The surface this binder covers is a mostly helical face of an anti-sigma factor antagonist from Bacteroidota. One target helix presents Ser56, Gly60, Val63, Leu66, Lys67 and Thr70. Beside it, Leu88, Leu91, Thr92, Leu94 and Ile97 extend a largely nonpolar patch, bordered by Arg93 and Lys96. All structures and binding outcomes here are computed, not measured.

The target sequence: MDVEKENFSDVMVLTLVAKDANLSRSDIFKEYVFEEIESGESNIVISFENVEYLDSSFLGALVAILKKLTPIGGKLVLVELNNDIQNLFELTRLDKIFIIRNSVDSAYIEFKK

The starting minibinder, 63 residues long: SSSFIVIYSKETIEDILDVLEEIYDEEKDDDDEEELEELREQLRFFEALARSNPDKVVVIFEA

The binder lays its first helix across target Val63, Lys67 and Ile97, its second along Arg93 and Lys96, and its two strands against Leu88, Leu91 and Thr92. Each mutant is built on and compared with the best design so far, which I call the reference.

Binding after I16N/L20M is predicted to be much weaker. In the reference, first-helix Ile16 rests on target Val63 and Leu94, and binder Leu20 on target Ile97. The mutant cannot be placed reliably. Methionine stays hydrophobic, so I suspect the asparagine, whose amide would find little to hydrogen-bond with between aliphatic side chains.

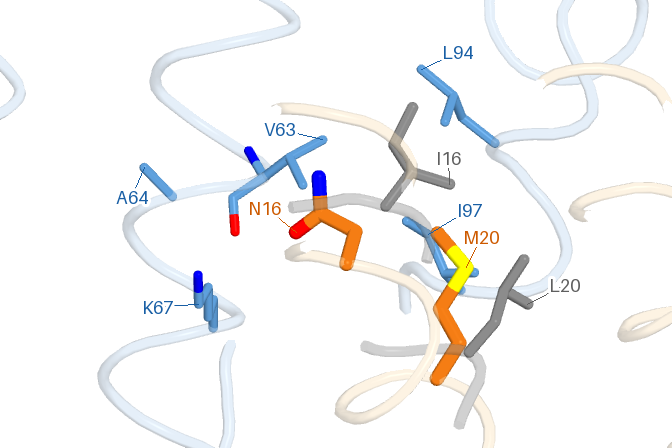
I16N/L20M on the reference pose, with old side chains gray, new ones orange, and target residues, including Val63, Leu94 and Ile97, blue. Only one of the repeated predictions is pictured each time, with dashes for its possible hydrogen bonds; the description keeps to bonds found in a majority of the models.

For binding to the target, L20R/E38D is predicted to be very harmful. Arginine brings a charge to where binder Leu20 meets target Ile97, while aspartate shortens the second-helix side chain that forms a salt bridge with target Lys96. Either could be costly, and there is no trustworthy model of the complex to decide between them.

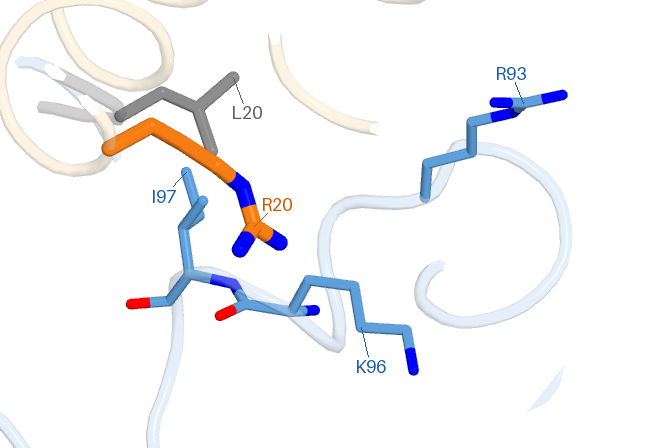
L20R on the reference pose, beside target Arg93, Lys96 and Ile97.

The Y8H/I16E/D18N change seems to hurt predicted binding badly, leaving the binder's position uncertain. In the reference, first-strand Tyr8 hydrogen-bonds to the backbone of target Thr92, and first-helix Asp18 pairs with target Lys67. Both interactions are at risk, and a carboxylate at binder position 16 would probably be expensive to bury against target Val63 and Leu94.

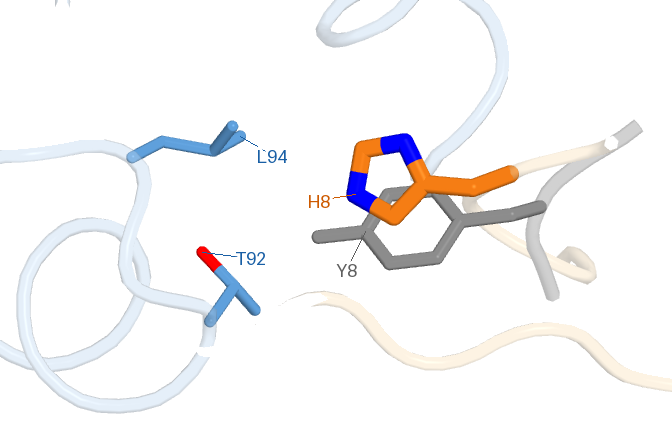
Y8H on the reference pose, near target Thr92 and Leu94.

Modelled binding after T12Q/Q42E/E62A is far weaker, and no convincing complex emerges. Binder Thr12 lies on target Gly60, where a longer glutamine may not fit. Binder Gln42 leans on target Arg93, which might have welcomed a glutamate, and binder Glu62 only grazes target Leu91. Crowding at position 12 is my guess, though it is never tested alone.

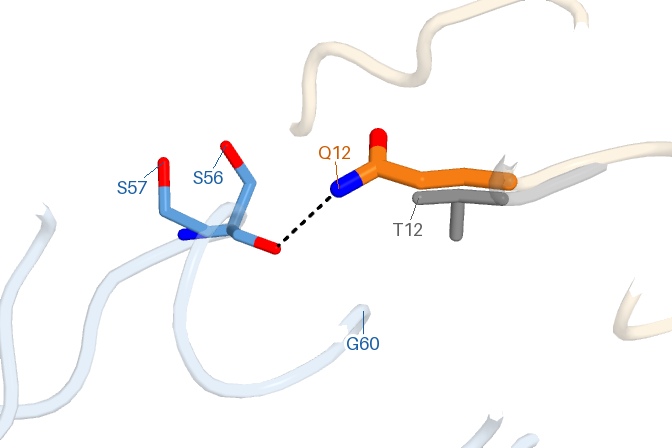
T12Q opposite target Ser56, Ser57 and Gly60.

For predicted binding, I23L/D29S is beneficial, and this mutant becomes the reference. Leucine at position 23 of the first helix meets target Ile97 just as isoleucine does, and binder loop position 29 has no lasting contact in either form. The contacts do not explain the gain, although leucine's greater preference for helices could contribute.

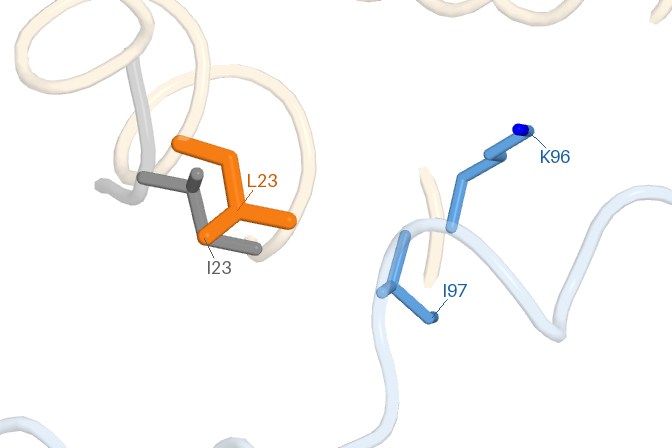
I23L alongside target Lys96 and Ile97.

The E11Q/D31E/D32Y/L43Y change seems to help computed binding, and all four replacements are kept. On the second helix, Tyr32 trades the aspartate's salt bridge with target Lys96 for a hydrogen bond to that residue's backbone. Binder Tyr43, unlike the leucine, reaches the target, bonding to the Thr92 backbone and lying against Leu94. Binder Gln11 brushes target Lys67, while position 31 stays out of contact.

Elsewhere, binder Gln42 also bonds to the target's Thr92 backbone and binder Phe4 picks up target Asn87, though binder Tyr8 and Leu36 lose their packing against target Ser56 and Lys96, respectively. The new backbone hydrogen bonds are a plausible source of the gain, but no single replacement can be credited.

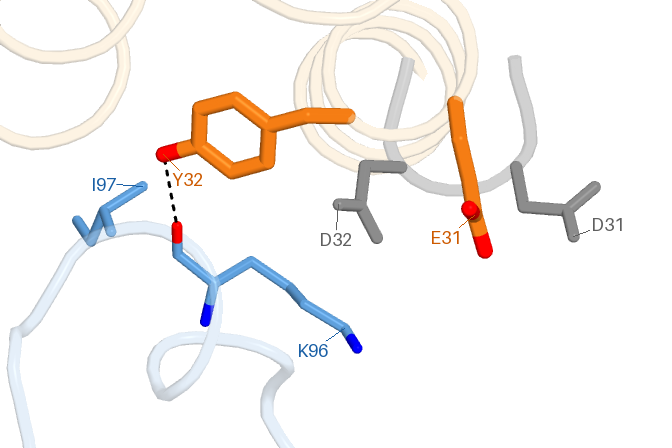
D32Y and D31E, with target Lys96 and Ile97.

Binding after F4Y/Y8A/Q11D is expected to be weaker. First-strand Phe4 covers target Asn87, Leu88 and Leu91, whereas the tyrosine holds none of them. Binder Ala8 just reaches target Ser56, and binder Asp11 loses the glancing contact with target Lys67. The salt bridge from binder Glu35 to target Lys96 also goes, which suggests a shift extending beyond the strand.

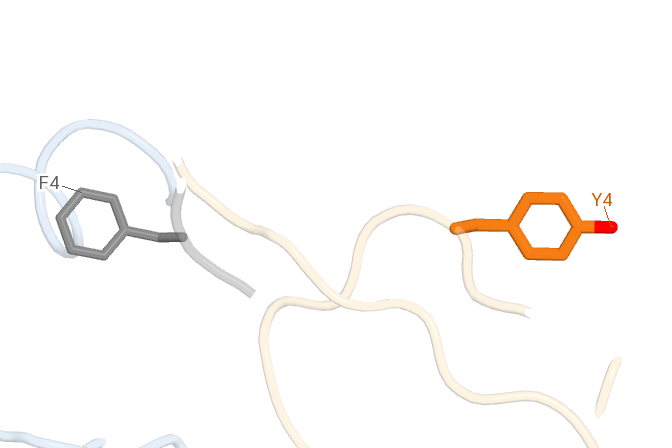
F4Y with the reference laid onto the new pose, and no target residue near enough to draw.

For binding to the target, D15S/E38Y/F61H/A63N is computed to be very damaging. There is no dependable pose, so I reason from the reference. Serine cannot replace the salt bridge from binder Asp15 to target Lys67, and histidine makes a more polar cover than second-strand Phe61 for target Leu91 and Thr92. Binder Glu38 and Ala63 have only marginal contacts to lose.

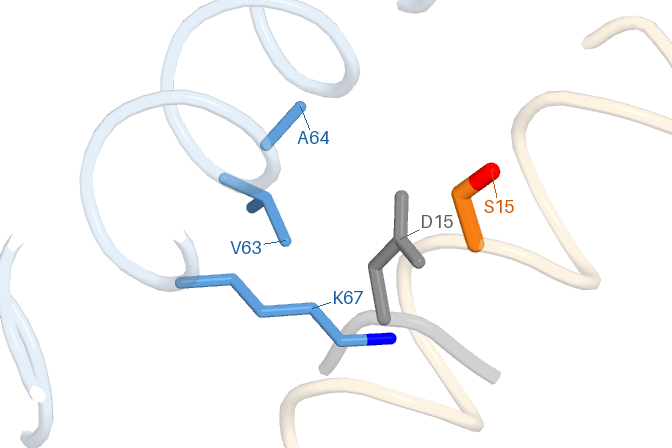
D15S near target Val63, Ala64 and Lys67.

The Y8S/E35Q change seems to hurt greatly in the prediction. Neutralizing second-helix Glu35 removes its salt bridge with target Lys96, leaving only faint contacts. Binder Ser8 skims target Ser56, and binder Phe4, though unchanged, comes off target Asn87, Leu88 and Leu91. Both small replacements at position 8 coincide with lost packing at position 4, so Tyr8 may help seat the strand.

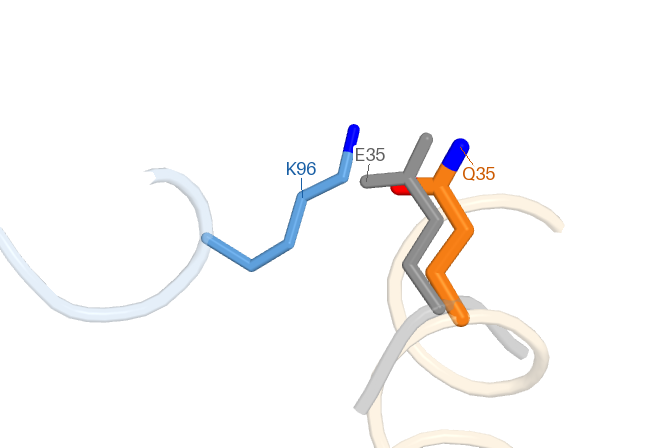
E35Q next to target Lys96.

Predicted binding after I16K/E22R/Y32F/F61M is much weaker, with no reliable placement of the binder. The replacements alter the binder's contact with target Thr70 at position 22, remove the Tyr32 hydroxyl, and take the ring away from target Leu91. Still, I suspect Lys16 most: neutral polar, acidic and basic replacements of Ile16 have now all accompanied large losses, though never alone.

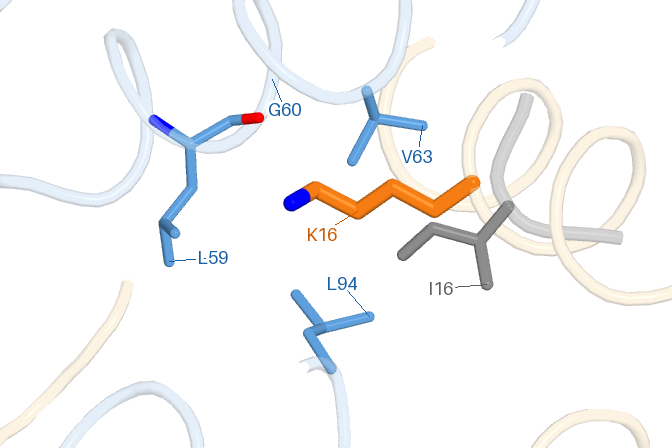
I16K on the reference pose, among target Leu59, Gly60, Val63 and Leu94.

For modelled binding, F4Y/L23F/E26P is harmful. Binder Tyr4 keeps only Leu91 of its target partners, and the bulkier Phe23 makes poorer contact with target Ile97 than leucine does. Binder position 26 is off the interface, but proline there could distort the first helix, which would fit binder Glu22 slipping off target Thr70.

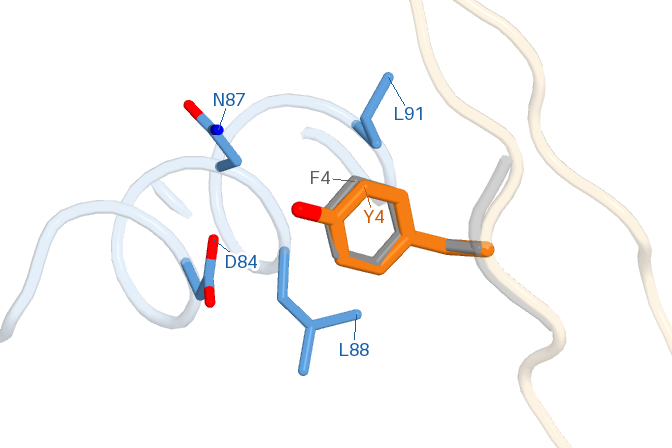
F4Y with target Asp84, Asn87, Leu88 and Leu91.

The V19I/L20A/E22F change seems to help predicted binding and gives the new reference. On the first helix, Ile19 keeps valine's target partners, Leu66, Lys67 and Ile97, while Phe22 replaces glutamate against target Thr70. Both offer more nonpolar surface, which probably suits this patch. Binder Ala20 gives up an already faint contact with target Ile97, so a large side chain appears unnecessary there. Binder Thr12 moves from target Gly60 to Val63, binder Gln42 gains a hydrogen bond to target Arg93, and binder Tyr43 leaves target Leu94.

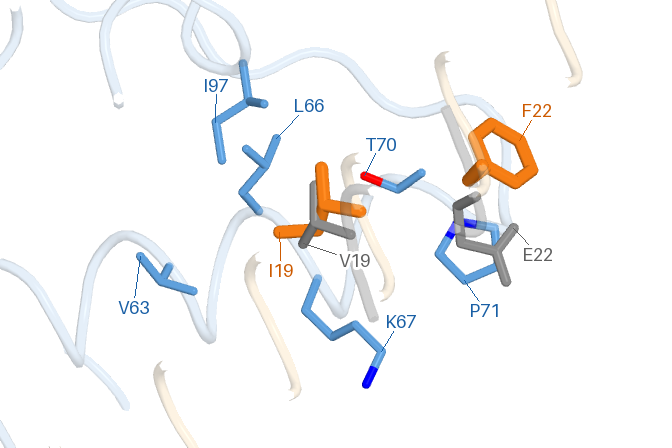
V19I and E22F facing target Leu66, Lys67, Thr70, Pro71 and Ile97.

Binding after Q42M/Y43R/F61Q is computed to be far weaker. Binder Met42 lies against target Arg93, Lys96 and Ile97 but lacks glutamine's hydrogen bonds. Binder Arg43 loses the bond to the target's Thr92 backbone, and binder Gln61 keeps target Leu91 but not Thr92. New first-strand contacts with target Ser56 and Leu59 apparently cannot make up for the weakened hold around Thr92.

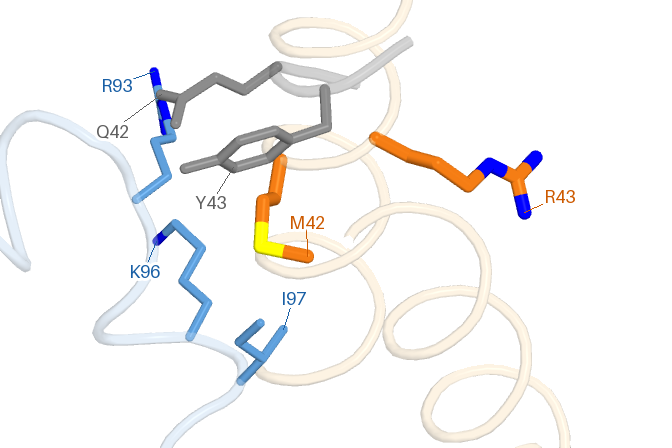
Q42M and Y43R near target Arg93, Lys96 and Ile97, with the reference laid onto the new pose.

For binding to the target, Y43M/F61W is also predicted to be very harmful, even with binder Gln42 retained. Methionine has no hydroxyl to offer the target's Thr92 backbone, and tryptophan, perhaps too large for the phenylalanine's place, makes no stable contact. Binder Tyr8 gains a hydrogen bond to target Thr92, but binder Tyr32 loses its own to target Lys96. Either replacement could be responsible.

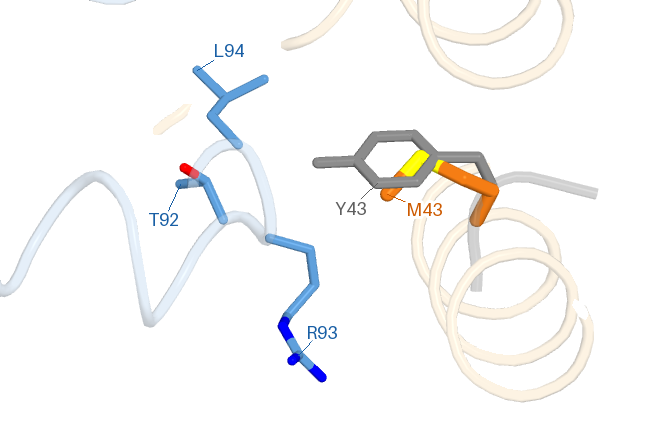
Y43M beside target Thr92, Arg93 and Leu94.

The D15T/L23W/E35D change seems to hurt modelled binding. Binder Trp23 still meets target Ile97, and binder Asp35 preserves the salt bridge with target Lys96. The clearest loss is at binder position 15, where threonine touches target Val63 and Lys67 but cannot pair with the lysine's charge. Binder Thr12 and Asp18 lose packing too, so this stretch of helix may sit less snugly.

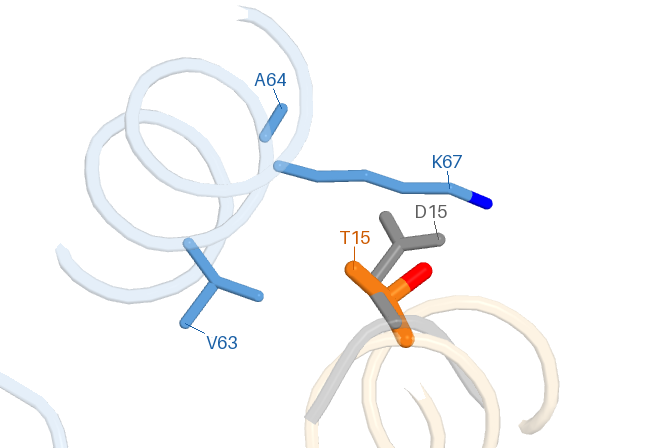
D15T with target Val63, Ala64 and Lys67.

Binding after R40I/P54N is predicted to be stronger, and both replacements are carried forward. Neither binder position, 40 in the second helix or 54 in a loop, has a persistent target contact before or after. An effect on the binder's own fold or charge is possible, but the contacts offer no explanation.

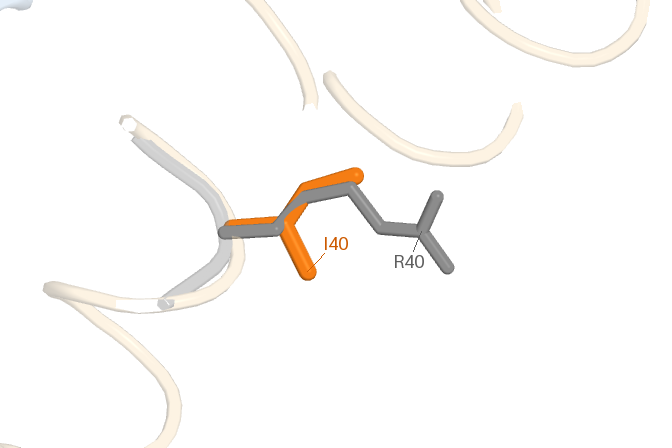
R40I, with no target residue close enough to draw.

For predicted binding, E26R/E62P is essentially inconsequential, and the reference stands. Binder position 26 remains clear of the target despite the charge reversal, and second-strand Pro62 grazes target Leu91 as glutamate does. Binder Tyr32 adds packing against target Lys96 without evident benefit.

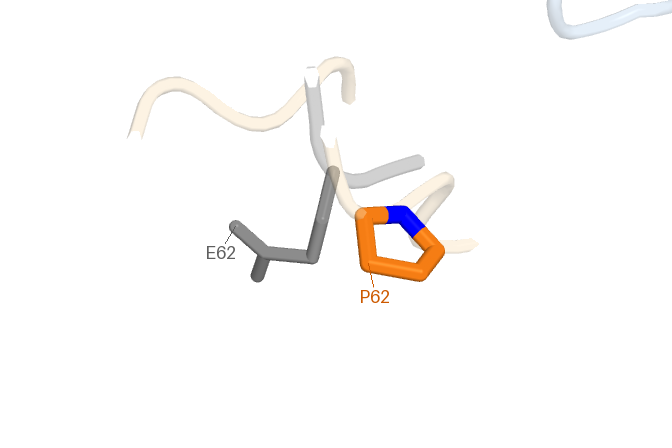
E62P, with no target residue within drawing range.

The best design overall is therefore the R40I/P54N mutant, which also carries I23L/D29S, E11Q/D31E/D32Y/L43Y and V19I/L20A/E22F. It is predicted to bind far better than the start, and its interface is modelled with confidence.

Its sequence: SSSFIVIYSKQTIEDILDIAEFLYDEEKSDEYEEELEELIEQYRFFEALARSNNDKVVVIFEA

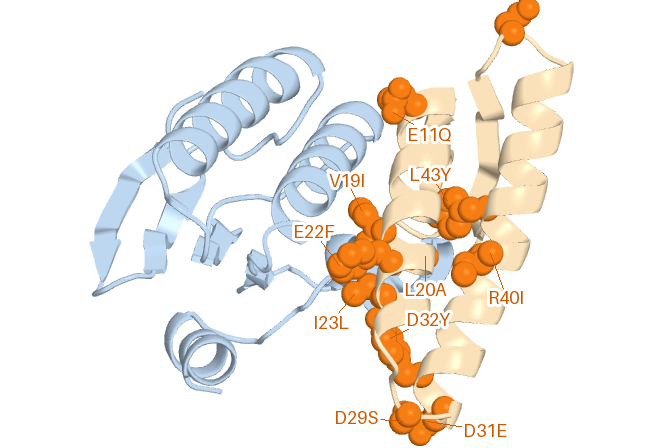
The whole final complex, with the target pale blue, the binder pale orange, and side chains that differ from the start as orange spheres.

What the predictions favor on this target is a hydrophobic center with polar anchors around it. On the binder's first helix, that means Ile16 against target Val63 and Leu94, Ile19 and Leu23 around target Ile97, and Phe22 over target Thr70 and Pro71, with a compact Thr12 nearby. On the strands, Phe4 and Phe61 cover the target's Leu88 to Thr92 stretch, while Ile7 makes a backbone hydrogen bond to target Ser56. The target's basic rim is best met by binder acids: Asp15 and Asp18 for Lys67, Glu35 for Lys96, and Glu38 for Arg93. Its backbone is best met by hydrogen-bonding side chains, with binder Gln42 and Tyr43 reaching Thr92, and binder Tyr32 reaching Lys96.

The predictions disfavor mutants with a polar or charged residue at binder position 16, a small residue at 8, tyrosine at 4, a bulky aromatic at 23, or no acid at 15 or 35, as well as those that give up Tyr43 or Phe61. Each of these preferences is inferred from replacements made in groups, so those that recur across mutants deserve the most weight.